The target is a DUF559 domain-containing protein from unclassified Bacteroides, possibly just one domain of it: MNITEVNNNEYTHPAAERLWQMLKDRQVKDLFFFHHCRVGMYTLEFYCPAVYLAVELYNETDSSDIPDAEREEYLEDCYGIRIIRFGRQEVLDEPSHVQNEIVRQVEGRMFCEEEPKPHS

The starting design is a 77-residue minibinder: SLRMYIIKALEKFAEVEKTGKPITVKGIVFSKSEDGSDLVATFKGKTMLMMDFLVEIRKAVENNDEELLSALRELFQ

Co-folded model of the target and the binder:
Amino acid sequence: MNITEVNNNEYTHPAAERLWQMLKDRQVKDLFFFHHCRVGMYTLEFYCPAVYLAVELYNETDSSDIPDAEREEYLEDCYGIRIIRFGRQEVLDEPSHVQNEIVRQVEGRMFCEEEPKPHS
Amino acid sequence: SLRMYIIKALEKFAEVEKTGKPITVKGIVFSKSEDGSDLVATFKGKTMLMMDFLVEIRKAVENNDEELLSALRELFQ
């Protein structure tokens, strides 16, 4: 089995490319985001470890593309990871809104001076 | 600070992710897993996922484990 070949064949949706262009190179508050970051049994599409914030996309036109409550609970409970979600079309149509919301979420987590360390 | 140590480690992981080449700094090896699907760090013969290594950094700060912190500090200077 060759996971790398599968990943190459399932190339990135344009919205995911657009979102990565907003996040890469420390563009959000000088913090790193990572692409395809494995955490336990799951993989996060876009993740900022410094503030424990993941950003995910969903396809608004695919009714089966809904949040996985078990995955979300596991990531929150075991790793302290918060997930925020945007629609693919939302990213393409309103990129400034998406970017502003990501910045707001990151800032809120950076400047919480009394927040204890995450407990998983 | 914890965030500073984490950011310094993330700089190396980001470089490995971009280049695919391992980076060795003061006994820490930053690399991709054998199948290329994960970012990993090896320290004192133990290999772990990036996320687990970041947990180890947090533990080291909490416990004043100078072995790991010293390696991180010197390697990032």

The site on the target centers on loops carrying Phe32, Phe34, Pro49 and Ala50. Nearby are the strand residues Cys37, Arg38, Val39 and Tyr47, the helical Tyr79 and Met110, and a tail that includes Glu115, Lys117 and Pro118.

The binder's first helix lays Leu10, Glu11, Phe13 and Ala14 against the two phenylalanines, while its Arg3 hydrogen-bonds to the backbone of target Met110. Its second helix supplies Met50, Met51, Leu54 and Arg58, and its Asp38 forms a salt bridge with target Arg38.

All structures and binding outcomes here are computed, and none is measured. Each step makes one swap in the parent, meaning the best design so far.

## Step 1: E11D

In silico, E11D should lower affinity for the target. Glu11, on the binder's first helix, rests against target Phe32, while the shorter Asp only grazes it. Binder Leu10 also loses Phe32 and Ala14 loses target Phe34, though Arg3 gains contact with target Met110. Since the charge is unchanged, reach is the likely issue. The parent stays.

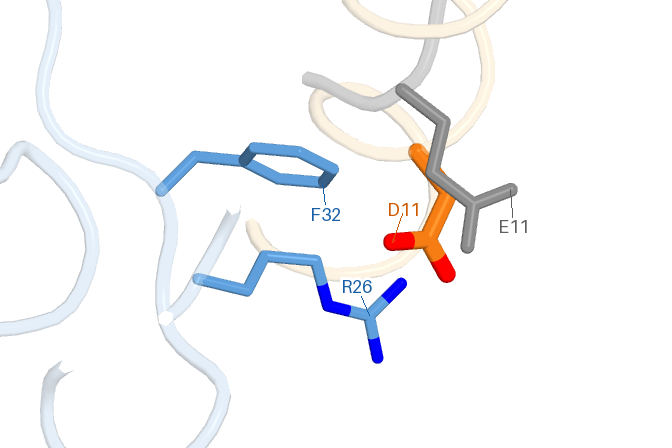
E11D near target Arg26 and Phe32, with the old side chain in gray, the new one in orange and target residues in blue. Only one of the repeated predictions is pictured each time, with dashes for its possible hydrogen bonds; the text goes by what most predictions agree on, which may be fewer bonds.

## Step 2: I7V

The I7V variant is predicted to bind about as strongly as the parent. Ile7, on the first helix, brushes target Leu31 and Phe32, and Val brushes Ala50 instead. Binder Leu10 likewise trades Phe32 for Ala50. With such light contact, losing a methyl group seems to cost little. Ile7 is kept.

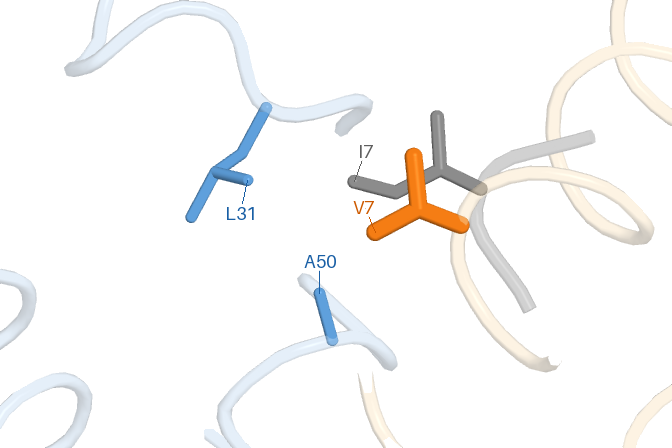
I7V beside target Leu31 and Ala50.

## Step 3: L10W

With L10W, binding drops sharply, per the model. Binder Leu10 nestles among target Phe32, Phe34 and Pro49. With Trp there, the complex has no reliable predicted arrangement, so there are no new contacts to read. The large indole may simply not fit between the helix and the target's loops. The swap is dropped.

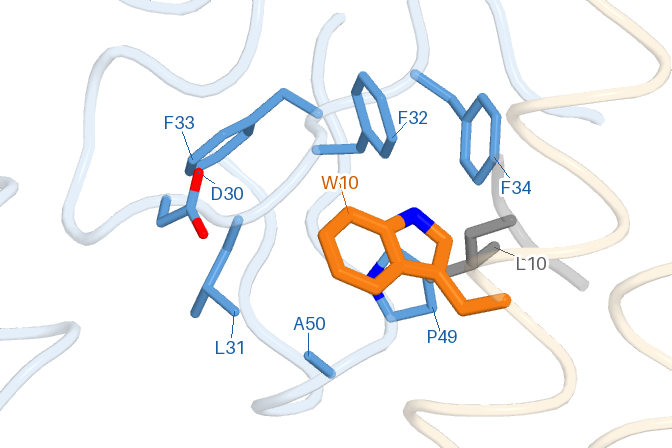
L10W among target residues including Phe32, Phe34, Pro49 and Ala50.

## Step 4: E11R

In silico, E11R should leave affinity about where it is. Like Glu, Arg lies against target Phe32, although it brings a positive charge close to target Arg26. Binder Arg58 gains target Pro118, and Leu10 loses Phe32. Together with E11D, this suggests that position 11 needs a long side chain more than a particular charge. Glu11 stays.

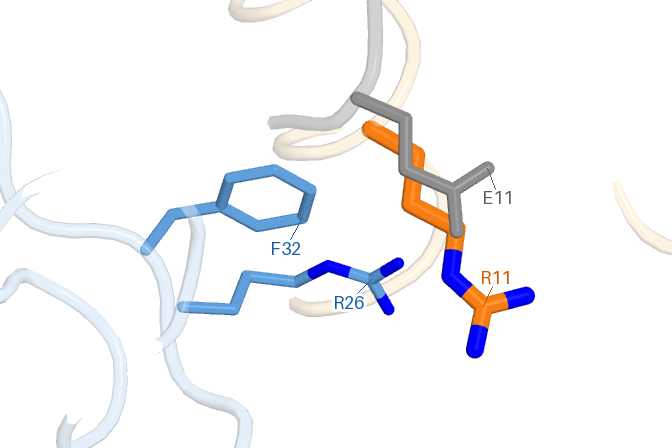
E11R next to target Arg26 and Phe32.

## Step 5: L10Y

The L10Y variant is predicted to bind less strongly. Tyr keeps Leu's contacts with target Phe32, Phe34 and Pro49, adds Ala50, and hydrogen-bonds to the Phe32 backbone. The binder also shifts, bringing its Arg3 to target Arg109 and Met110 and its Ile6 to Pro49.

More contact does not guarantee a better prediction. As with Trp, bulk is a plausible problem, here pushing the binder into a less favorable position. The parent is unchanged.

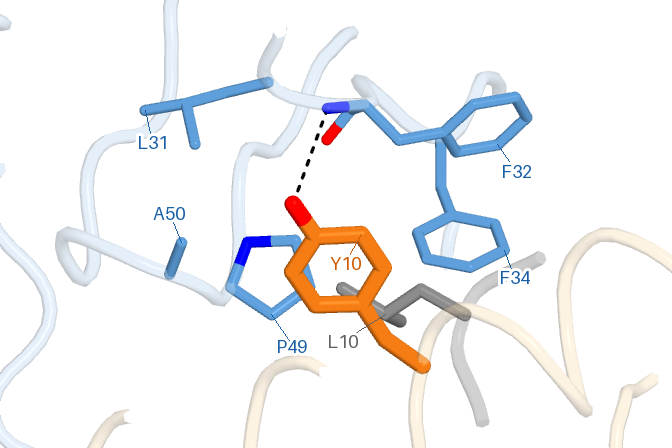
L10Y with target Leu31, Phe32, Phe34, Pro49 and Ala50.

## Step 6: R58D

With R58D, modelled binding holds roughly steady. Arg58, on the binder's second helix, leans on target Lys117. Asp hardly reaches that lysine and forms no salt bridge, despite its opposite charge. Binder Leu10 again loses target Phe32, a contact that looks easy to give up. The Lys117 contact appears to matter little too, and Arg58 remains.

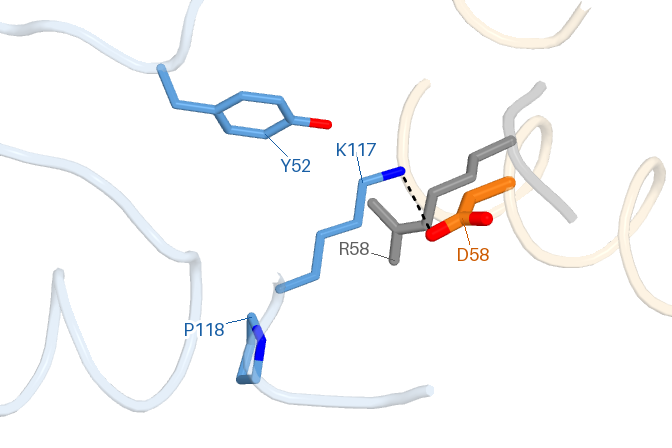
R58D near target Tyr52, Lys117 and Pro118.

## Step 7: A14F

In silico, A14F should weaken binding. Ala14, on the first helix, touches both target Phe32 and Phe34, whereas Phe keeps only Phe32. A new contact between binder Val55 and target Tyr79 does not make up the difference. A methyl group probably lets the helix sit close to both rings in a way that a third ring cannot. Ala14 is retained.

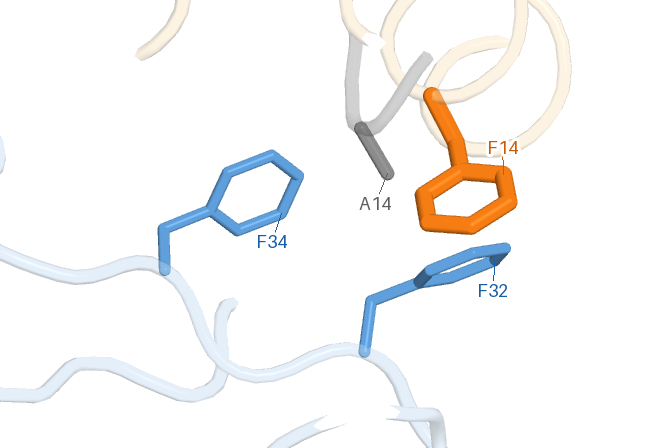
A14F against target Phe32 and Phe34.

## Step 8: R58H

The R58H variant is expected to bind about as well as the parent. His rests on target Pro118 where Arg rested on Lys117, and binder Leu10 moves from target Phe32 to Ala50. Three quite different side chains now give similar predictions at position 58, which suggests a tolerant edge of the interface. The swap is not kept.

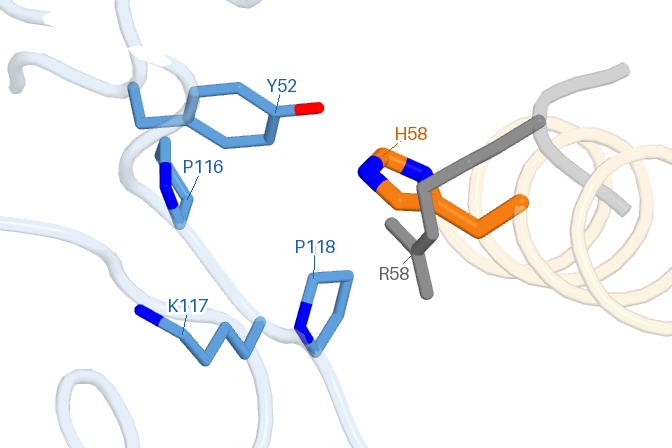
R58H beside target Tyr52, Pro116, Lys117 and Pro118.

## Step 9: E17Q

With E17Q, binding barely moves, per the model. Glu17, further along the first helix, skims target Phe34 and His35. Neutral Gln settles more fully against Phe34, while binder Leu10 loses Phe32. An amide may sit more easily by a ring than a carboxylate does, but no net benefit shows. Glu17 stays.

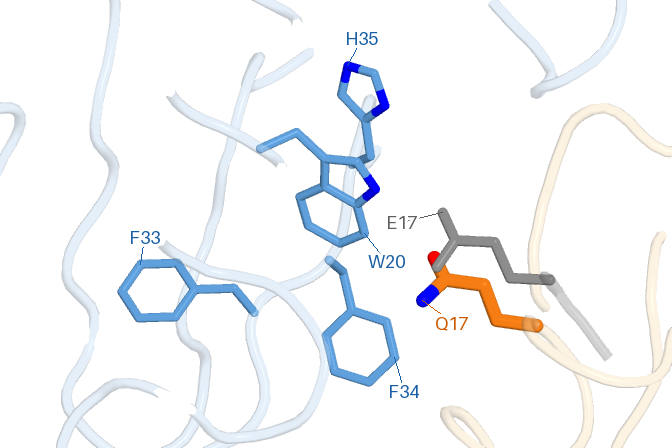
E17Q near target Trp20, Phe33, Phe34 and His35.

## Step 10: S37K

In silico, S37K should raise affinity for the target. Position 37 lies in a binder loop, and neither Ser nor Lys makes lasting contact with the target. The only contact change is that binder Leu10 loses target Phe32, as it does in several neutral swaps, so the contacts do not explain the gain. S37K is carried forward in the new parent.

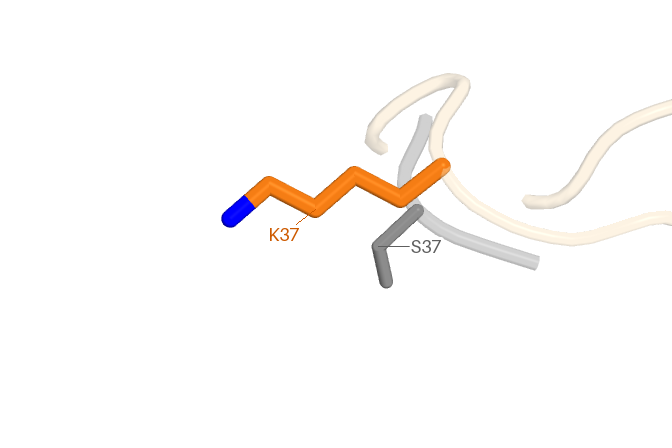
S37K, with no target residue close enough to be drawn.

## Step 11: L54Y

The L54Y variant is predicted to bind far less strongly. Leu54, on the second helix, sits against target Pro49, and with Tyr the model finds no dependable placement for the binder. A compact aliphatic side chain suits the nonpolar proline ring, and the longer, rigid Tyr may have nowhere to go. The parent keeps Leu54.

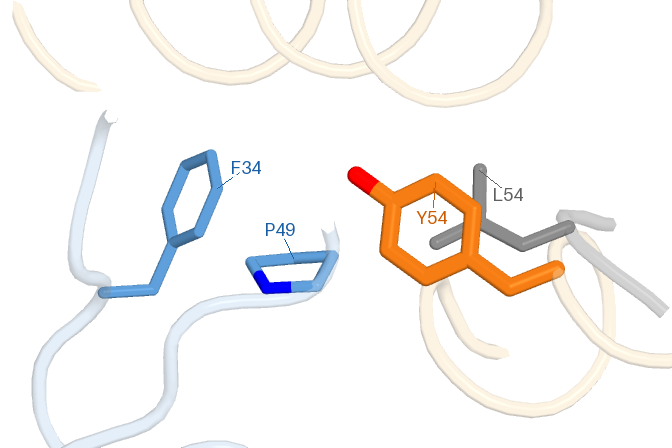
L54Y next to target Phe34 and Pro49.

## Step 12: A14F

With A14F, now in the parent carrying Lys37, predicted binding drops. Phe again holds target Phe32 but gives up the Phe34 contact that Ala makes. Binder Leu10 regains Phe32, while Phe13 loses Phe34. The same result in two parents strengthens the inference that a large ring here pries the helix away from Phe34. Ala14 stays.

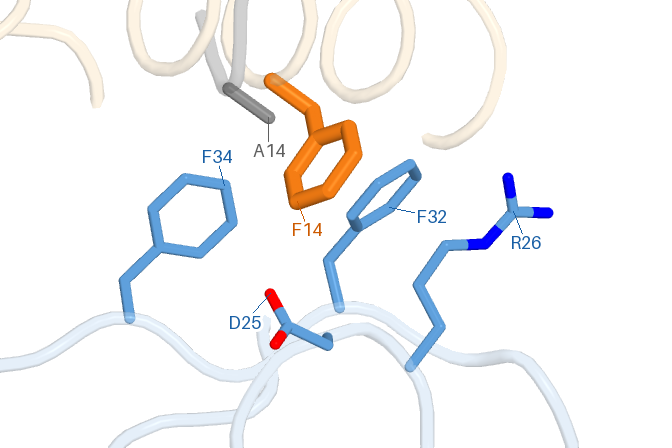
A14F with target Asp25, Arg26, Phe32 and Phe34.

## Step 13: L49Q

In silico, L49Q should lower affinity considerably. Leu49, on the binder's fourth strand, lies against target Arg38, and Gln makes only glancing contact with it. Binder Ala14 also loses target Phe34. Gln may give up useful packing along the arginine without offering anything in return, though these changes look modest for so large a drop. The swap is discarded.

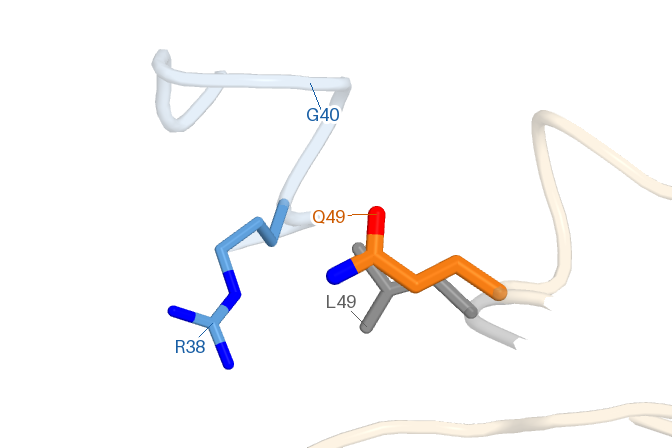
L49Q near target Arg38 and Gly40.

## Step 14: D52G

The D52G variant is expected to bind more weakly. Asp52, on the binder's second helix, lightly touches target Tyr79, while Gly has no persistent contact. Binder Leu2 picks up target Glu115. The Tyr79 contact may be worth more than it looks, or Gly, which tends to destabilize helices, may loosen this one. Asp52 is kept.

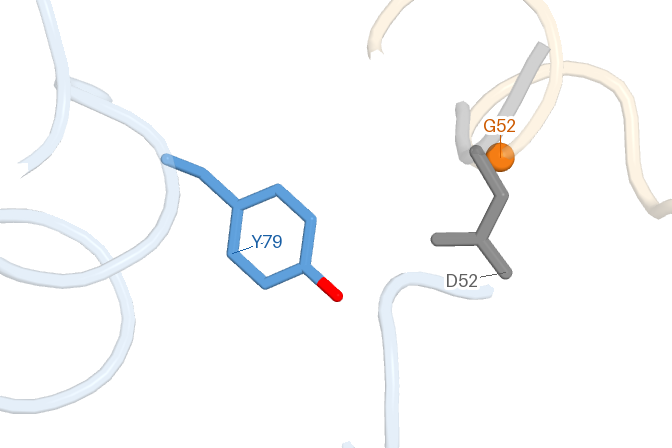
D52G beside target Tyr79.

## Step 15: M51Q

With M51Q, binding rises sharply, per the model. Met51, on the second helix, lies against target Cys37, Val39 and Tyr47. Gln gives up Cys37, keeps the other two, reaches Tyr79 and forms a hydrogen bond to Tyr47.

Gln is about as long as Met, so it can fill a similar space, but it ends in an amide. Tyrosines offer both a ring and a hydroxyl, and a side chain that can pack and hydrogen-bond at once probably suits this patch better than a purely nonpolar one. M51Q joins S37K in the parent.

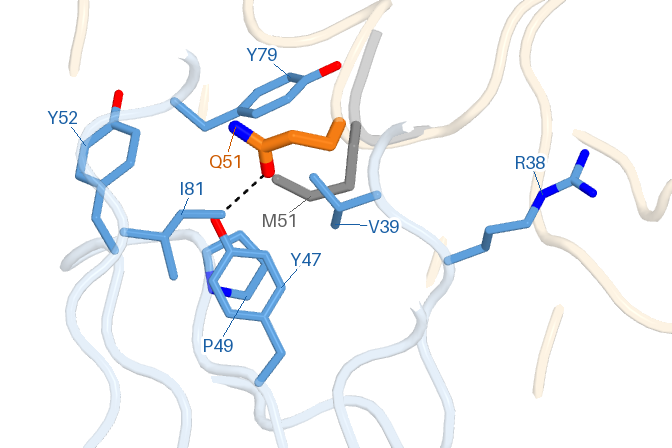
M51Q among target residues including Val39, Tyr47 and Tyr79.

## Step 16: L10D

In silico, L10D should make little difference to affinity. In this parent, binder Leu10 touches target Phe34, Pro49 and Ala50, while Asp touches Phe32, Phe34 and Pro49. The start of the helix also engages: binder Leu2 meets target Glu115, Arg3 hydrogen-bonds to the Ala50 backbone, and Ile6 meets Pro49. These gains may offset the cost of putting a charge in nonpolar surroundings. The parent is unchanged.

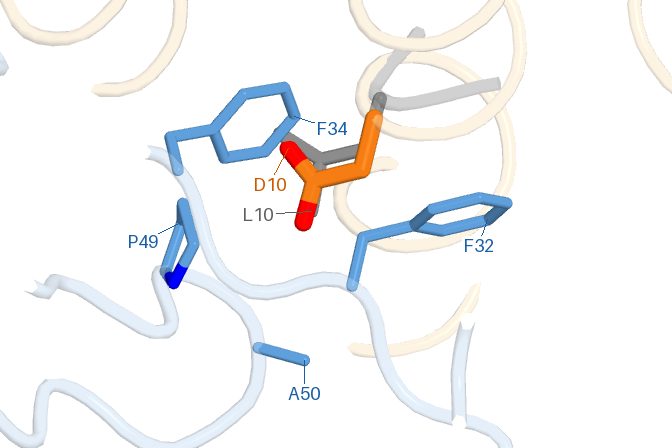
L10D with target Phe32, Phe34, Pro49 and Ala50.

## Step 17: L10S

The L10S variant is predicted to bind more strongly. Ser touches target Phe32 and Phe34, giving up Leu's contacts with Pro49 and Ala50. Binder Ile6 takes over Pro49, and Arg3 gains both a hydrogen bond to the Ala50 backbone and a salt bridge with target Glu115.

One reading fits all the residues tried here: Trp and Tyr are too large, while smaller side chains let the helix settle against the target, and Ser does so without Asp's charge. L10S is carried forward.

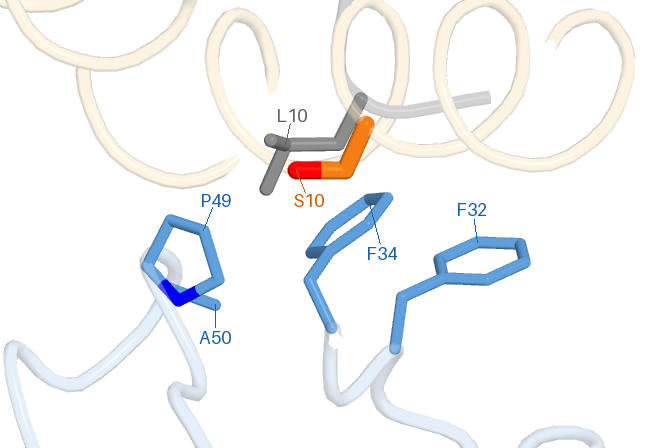
L10S with target Phe32, Phe34, Pro49 and Ala50.

## Step 18: L49D

With L49D, modelled binding stays about level. Binder Leu49 rests on target Arg38, whereas Asp only brushes Arg38 and Gly40. Binder Arg3 also loses its salt bridge with target Glu115.

Given the large predicted loss with Gln, this shows that position 49 is not simply limited to nonpolar residues. Asp's charge near Arg38 might compensate for lost packing, but no salt bridge appears, and the two swaps are made in different parents. Leu49 stays.

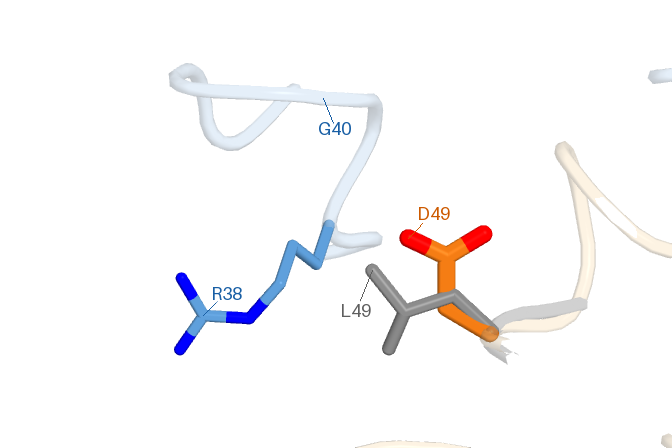
L49D near target Arg38 and Gly40.

## The final design

The best design carries L10S/S37K/M51Q: SLRMYIIKASEKFAEVEKTGKPITVKGIVFSKSEDGKDLVATFKGKTMLMQDFLVEIRKAVENNDEELLSALRELFQ

It is predicted to bind far better than the start, and its modelled interface is confident. M51Q gives the largest predicted gain. In the final complex, binder Asp52 also hydrogen-bonds to target Tyr79, with Val55 resting against the same residue.

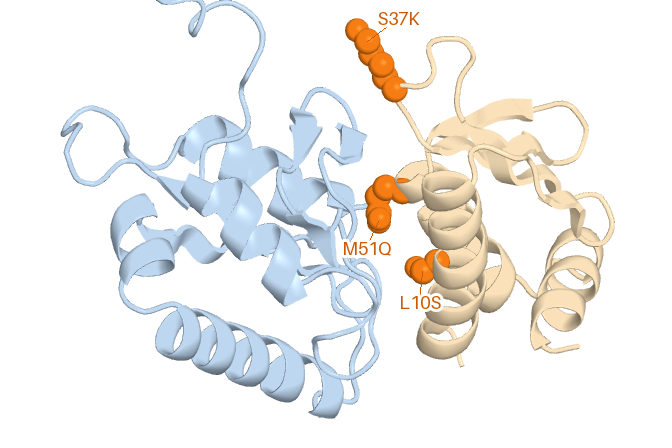
The whole final complex, with the target in pale blue, the binder in pale orange and the side chains that differ from the start as orange spheres.

## What this target wants

The predictions favor a first helix that lies close against target Phe32 and Phe34. That means small side chains at binder positions 10 and 14, Ser and Ala here, and a long one such as Glu or Arg at 11. Binder Phe13, Leu39 and Met50 complete the cover of Phe34, and Arg3 links to the target's backbone and Glu115, though none of these four is varied.

On the second helix, the predictions favor Gln at 51, where it can pack and hydrogen-bond at target Tyr47. They also favor keeping Asp52 beside target Tyr79 and Leu54 against Pro49. At target Arg38, binder Asp38 supplies a salt bridge, and position 49 accepts Leu or Asp. Lys at binder position 37 helps in the model for no visible reason, while positions 7, 17 and 58 tolerate the swaps tried.

The predictions argue against Asp at 11, Gln at 49 and Gly at 52. Most consistently, they argue against adding large aromatic side chains at 10, 14 or 54, where the target seems to leave little room.